The target is a bacterial VWA domain-containing protein.

Target sequence: MDQLSSNNAFGNVEFAENPEPRVPCVLVVDTSTSMHGPRIDELNKGLESYKQALLADPLAAKRVEVAVVTFGGRVNRLIEFVTAENFQPPKLQVIGGTPMGEAITVALDMIEQRKENYREAGIAYYRPWAFLITDGEPNDHWKPVVSRVHTGEQQKAFCFFAVGVEGANMEVLQEICVRKPLWLQGTKFRELFSWLSNSQQAVSRSSPGDEVPLVDPTAGPQGWAQV

Starting minibinder sequence: NPLAERYDKELEKALKRQKKVMDEYLADPKSKKLEKKARKANLKARKILNLARRNLKDPEIKKVFEKKRKQFVKDLKYYMAKLAAQ

Every structure and binding outcome described here comes from computation, and none from experiment.

## A38H+N42F

Is A38H+N42F predicted to raise, lower or preserve binding? It preserves it. On the binder's second helix, Ala38 only grazes target Ala9, while Asn42 hydrogen-bonds to that residue's backbone. In the candidate, His38 supplies such a bond and rests against target Phe10, and Phe42 lies against target Phe10 and Gly11. Binder Arg46 loses its bond to the target's Phe10 backbone, so gains and losses may cancel. The starting sequence remains the working design, the one each candidate is built on and compared with.

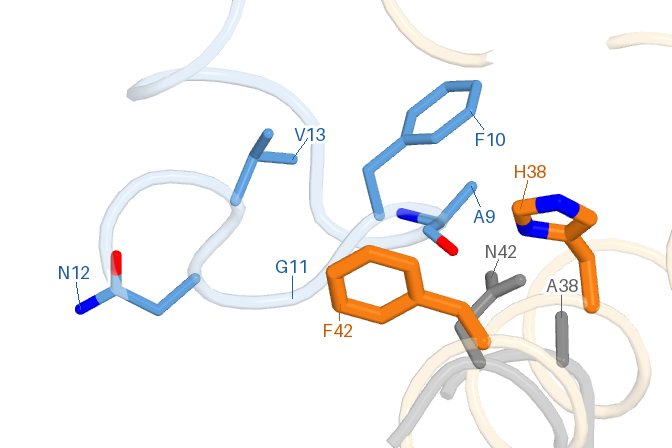
A38H+N42F near target Ala9, Phe10 and Gly11, with old side chains gray, new ones orange and target residues blue. Only one of the repeated predictions is pictured each time, with dashes for its possible hydrogen bonds; the description keeps to bonds found in a majority of the models.

## R53G+K62R

Does R53G+K62R strengthen modelled binding? No, it stays about the same. Arg53, on the binder's second helix, touches target Pro19 and forms a salt bridge with target Glu20. Glycine gives up both, while position 62 on the third helix makes no lasting contact as lysine or arginine. The salt bridge apparently contributes little. Neither substitution is kept.

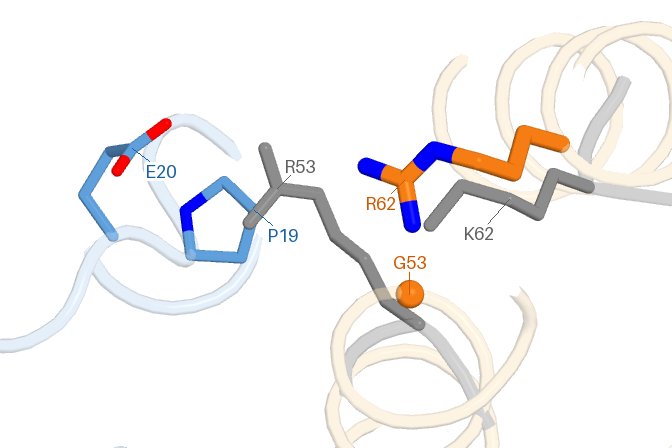
R53G+K62R, with target Pro19 and Glu20.

## M80E

Would the M80E candidate be expected to bind better or worse than the working design? Worse. Met80, on the binder's third helix, sits against target Phe10. Glutamate still touches that ring and also reaches target Leu4, but both are hydrophobic, and a carboxylate beside them probably sheds water without finding a polar partner. Met80 stays.

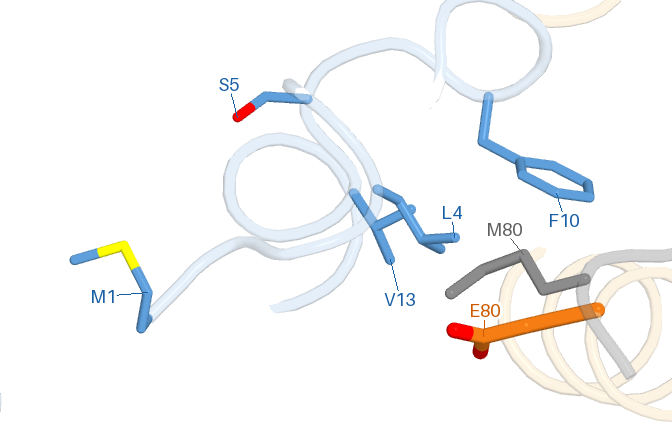
M80E beside target Leu4, Phe10 and Val13.

## Y25D+R39Y

Is Y25D+R39Y harmful or helpful to the predicted complex? Harmful. Tyr25, on the binder's first helix, leans on target Ala9, a contact aspartate fails to hold. On the second helix, Tyr39 still touches Ala9 but lacks the hydrogen bonds Arg39 makes to the backbones of target Asn8 and Ala9. Binder Met22, Asn42 and Arg46 also lose interactions with target Ala9 or Phe10. The whole patch seems to loosen, though neither substitution can be blamed alone, and both are dropped.

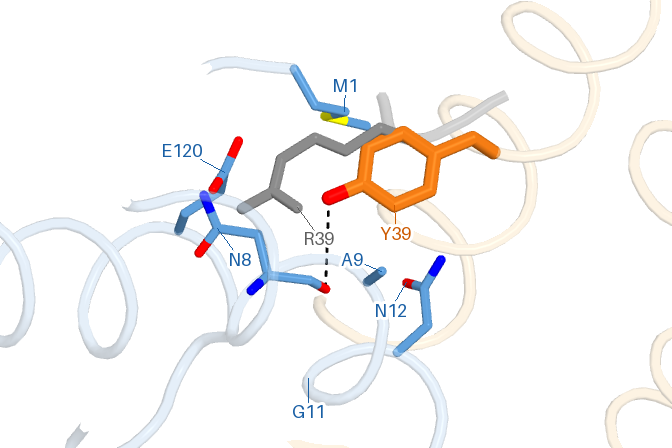
R39Y near target Asn8, Ala9 and Glu120.

## R39L+K47N

Does R39L+K47N bring about stronger computed binding? No, it matches the working design. Binder Leu39 gives up target Asn8 but touches target Phe10 and retains the backbone-to-backbone bond with Ala9. Farther along the second helix, Asn47 keeps lysine's contact with target Ala121 and adds a bond to the target's Glu120 backbone. Binder Arg46 loses its bonds to target Phe10 and Asn12. This looks like an even trade, and it is not carried forward.

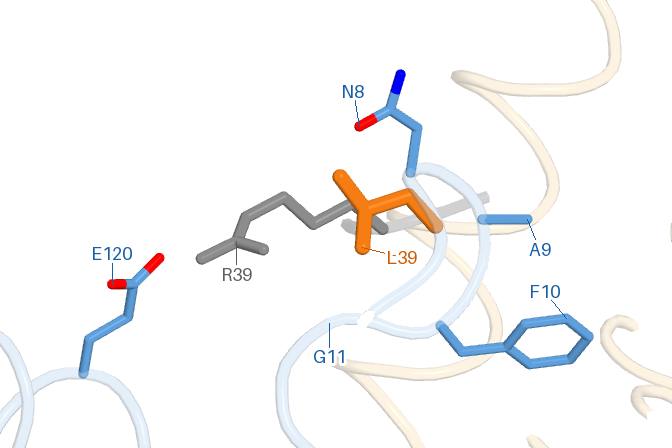
R39L beside target Asn8, Ala9 and Phe10.

## R69M+L76F

Does the R69M+L76F candidate gain or lose predicted affinity? It loses a great deal. On the binder's third helix, Arg69 bonds to the backbone of target Ala16 and touches Pro19, while Leu76 meets target Phe10. The candidate cannot be placed reliably on the target, so there are no new contacts to inspect. Methionine cannot replace arginine's side-chain hydrogen bond, and phenylalanine might crowd Phe10, but either explanation is conjecture. Both original residues stay.

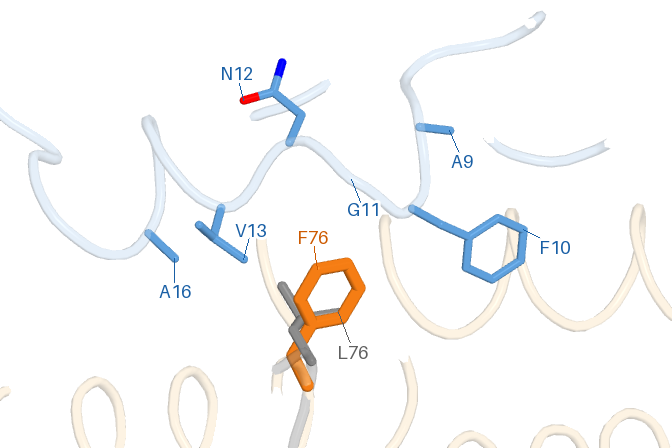
L76F with target Phe10, Val13 and Ala16.

## R53Y+R54Q

Does R53Y+R54Q raise, lower or preserve modelled binding? It raises it by a large margin. Binder Tyr53 replaces the salt bridge to target Glu20 with a hydrogen bond and lies against both Pro19 and Glu20. Its neighbour Arg54 only brushes the target, whereas Gln54 bonds to the backbone of target Gly122 and touches Ala124. Aromatic rings often sit well on proline, and removing two positive charges may ease repulsion along this very basic helix. The gain belongs to the pair, and both enter the working design.

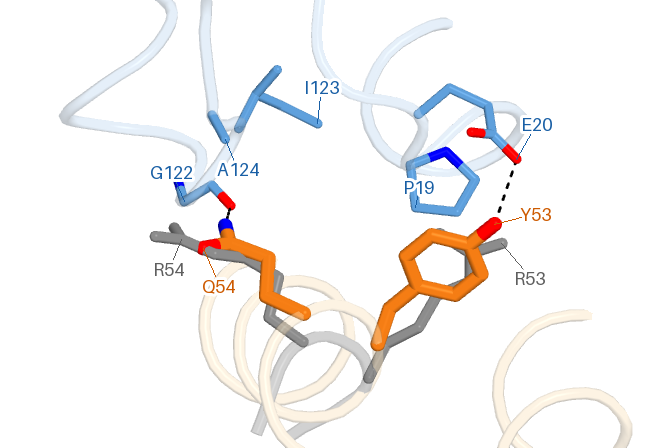
R53Y+R54Q with target Pro19, Glu20, Gly122 and Ala124.

## R46M

Is R46M expected to strengthen binding? Yes, predicted binding gets stronger. Arg46, midway along the binder's second helix, bonds to the backbone of target Asn12 while lying among target Phe15, Ala16 and Ala121. Methionine surrenders the bond and keeps those nonpolar neighbours, which probably suit an uncharged chain better. Nearby, binder Leu43 gains contact with target Ala121, and binder Leu76 with target Val13. Met46 joins the working design.

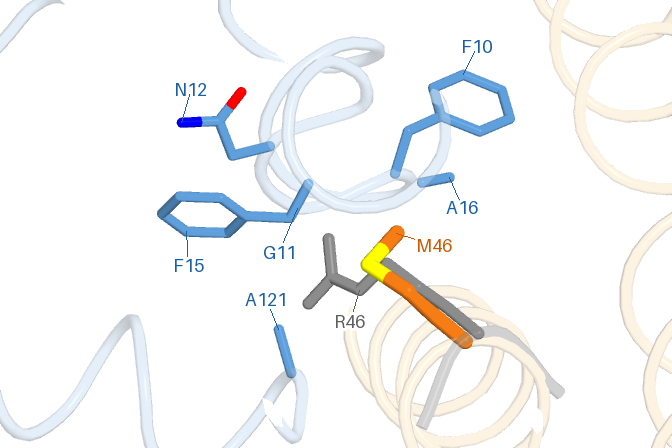
R46M among target Asn12, Phe15, Ala16 and Ala121.

## K47I

Would the K47I candidate bind better or worse in the model? Worse than the working design. Binder Lys47 lies along target Ala121 and Gly122, while isoleucine shifts to Glu120 and Ala121. Farther away, target Ala9 loses its contacts with binder Tyr25 and Glu35 and its backbone bond with binder Arg39. The branched side chain may change how the helix seats, at a cost that a new bond from binder Arg69 to target Glu17 does not repay. Lys47 stays.

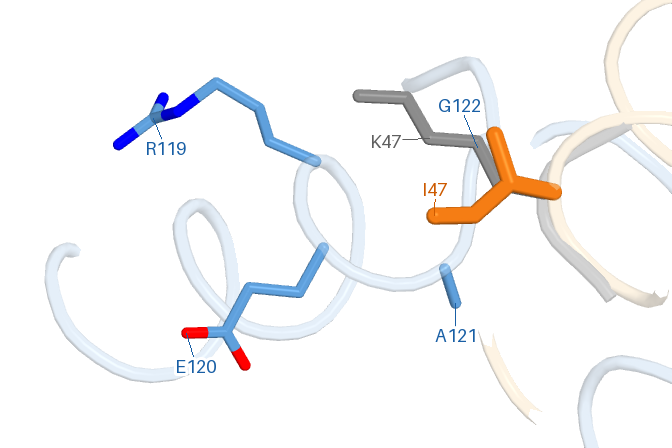
K47I beside target Glu120, Ala121 and Gly122.

## L83R

Is L83R harmful or helpful to the computed complex? Neither; it is roughly neutral. Near the end of the binder's third helix, leucine and arginine both touch target Phe10. Arginine's long stem may preserve the packing while its charged tip stays in water, something the shorter glutamate at binder position 80 could find harder. The working design keeps Leu83.

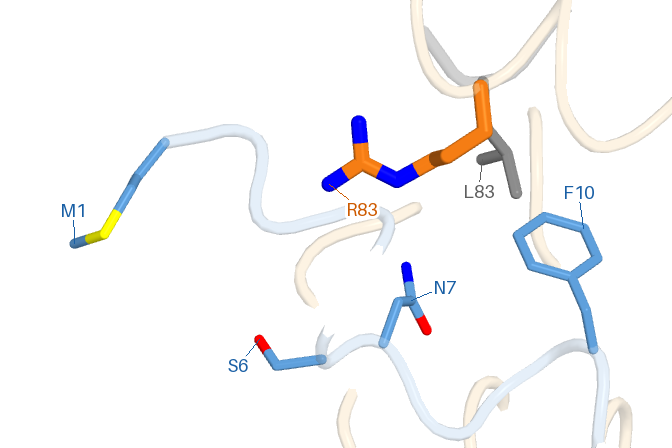
L83R near target Ser6, Asn7 and Phe10.

## R39K+Q54R

Does R39K+Q54R bring about stronger predicted binding? No, it comes out level with the working design. There, binder Arg39 also forms a salt bridge with target Glu120. Lysine loses this and the bond to target Asn8, but keeps the packing and the backbone bond with target Ala9. Binder Arg54 bonds to target Gly122 as glutamine does, and touches Ala124. That arginine can return hints that Tyr53 matters more in the earlier pair, although no candidate isolates it. Neither substitution is adopted.

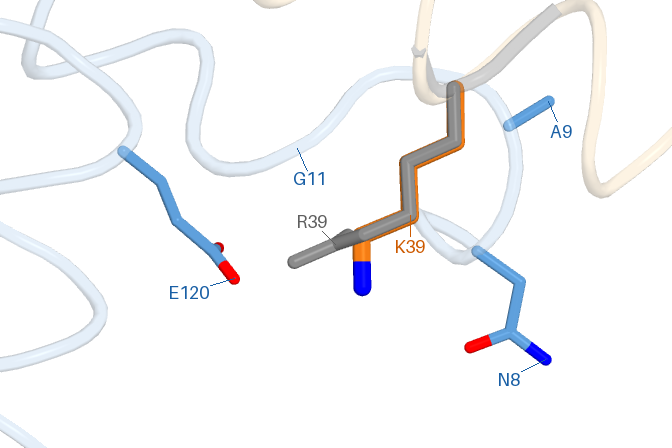
R39K with target Asn8, Ala9 and Glu120.

## K32D

Does the K32D candidate gain or lose affinity? Neither; computed affinity is essentially unchanged. Position 32, early in the binder's second helix, has no persistent contact with the target as lysine or aspartate, which probably explains why even a charge reversal passes unnoticed. Lys32 is retained.

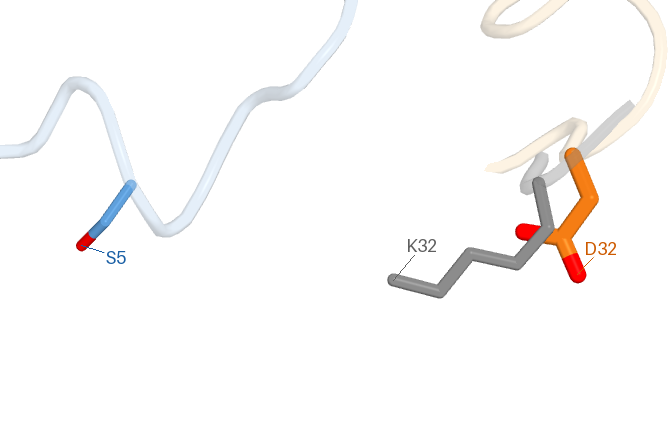
K32D, with target Ser5.

## K32H+L43Y

Should we expect K32H+L43Y to raise, lower or preserve binding? The prediction is that it preserves it. Binder His32 stays out of the interface. Tyr43 keeps leucine's contacts with target Glu120 and Ala121, reaches Gly11 and bonds to the Asn12 backbone. Meanwhile, the backbone bond between binder Arg39 and target Ala9 disappears, perhaps offsetting those additions. The working design is unchanged.

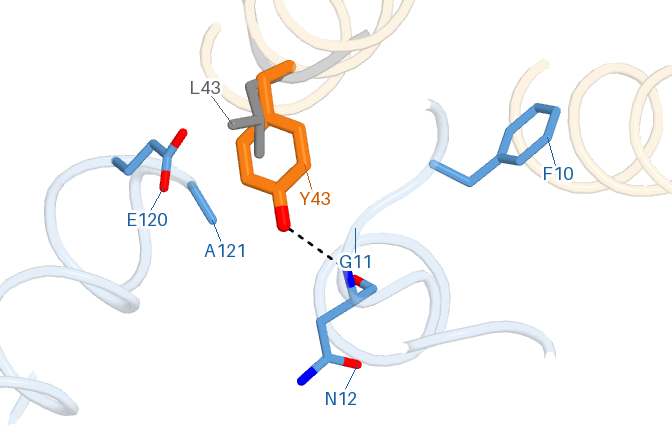
L43Y among target Gly11, Asn12, Glu120 and Ala121.

## Y25L

Does Y25L strengthen binding in the model? No, it remains much the same. Binder Tyr25 rests on target Ala9, which leucine scarcely reaches, so this contact seems dispensable. The setback with Y25D+R39Y therefore probably involves more than the missing ring: the aspartate, the tyrosine at 39, or both. Tyr25 stays.

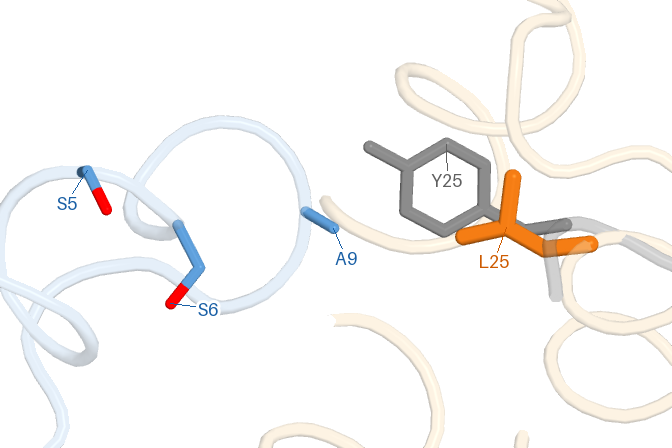
Y25L near target Ser5, Ser6 and Ala9.

## L51F+L76M

Would the L51F+L76M candidate be predicted to bind better or worse? Neither; about the same. Binder Phe51 settles against target Gly122, which leucine only skims, and binder Met76 meets target Phe10 and Val13 just as Leu76 does. A flexible hydrophobic chain appears to be an adequate replacement at 76, and the added contact at 51 brings no evident benefit in this pairing. Neither substitution is kept.

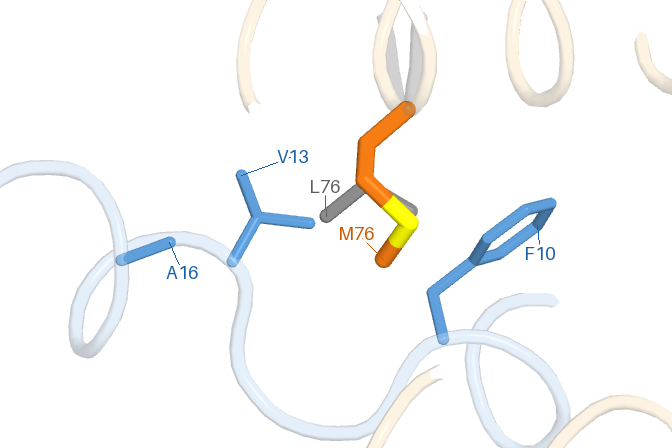
L76M beside target Phe10, Val13 and Ala16.

## What this target wants

Which design comes out best overall? The one carrying R46M+R53Y+R54Q, which is predicted to bind far better than the starting sequence and has a confidently modelled interface.

Final sequence: NPLAERYDKELEKALKRQKKVMDEYLADPKSKKLEKKARKANLKAMKILNLAYQNLKDPEIKKVFEKKRKQFVKDLKYYMAKLAAQ

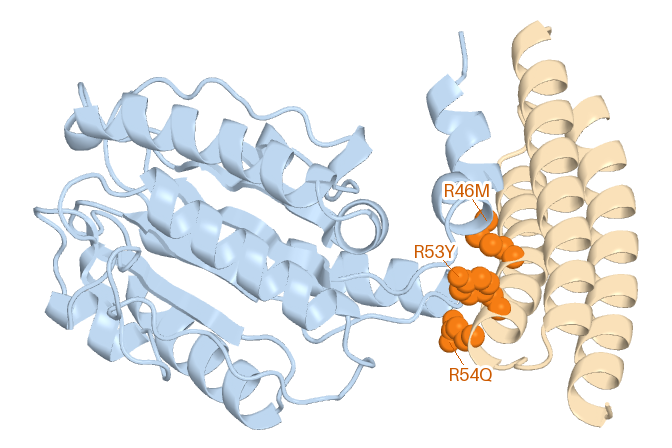
The whole final complex, with the target pale blue, the binder pale orange and the R46M+R53Y+R54Q side chains as orange spheres.

The predictions favor a hydrophobic surround for target Phe10 and Val13. Binder Met22, Leu76, Tyr79, Met80 and Leu83 gather around the ring, with Leu76 and Met80 also meeting the valine. Against target Phe15, Ala16 and Ala121, they favor methionine over arginine at binder position 46, even at the price of a hydrogen bond. Toward the end of the second helix they favor the pairing of an aromatic, hydrogen-bonding Tyr53 on target Pro19 and Glu20 with Gln54 on target Gly122, though arginine also appears workable at 54.

Around this packing, the modelled interface relies on polar partners for the target's backbone: binder Arg39 for Asn8 and Ala9, binder Asn42 for Ala9, binder Asn50 for Phe15 and Ala121, and binder Arg69 for Ala16. Binder Lys77 adds a salt bridge to target Glu17.

The predictions argue against glutamate at binder position 80, isoleucine at 47, the pair Y25D+R39Y and, most strongly, the pair R69M+L76F. Extra contacts alone often bring no computed gain. What the predictions favor is matching chemistry, with nonpolar side chains on the target's nonpolar patches and hydrogen-bond donors along its exposed backbone.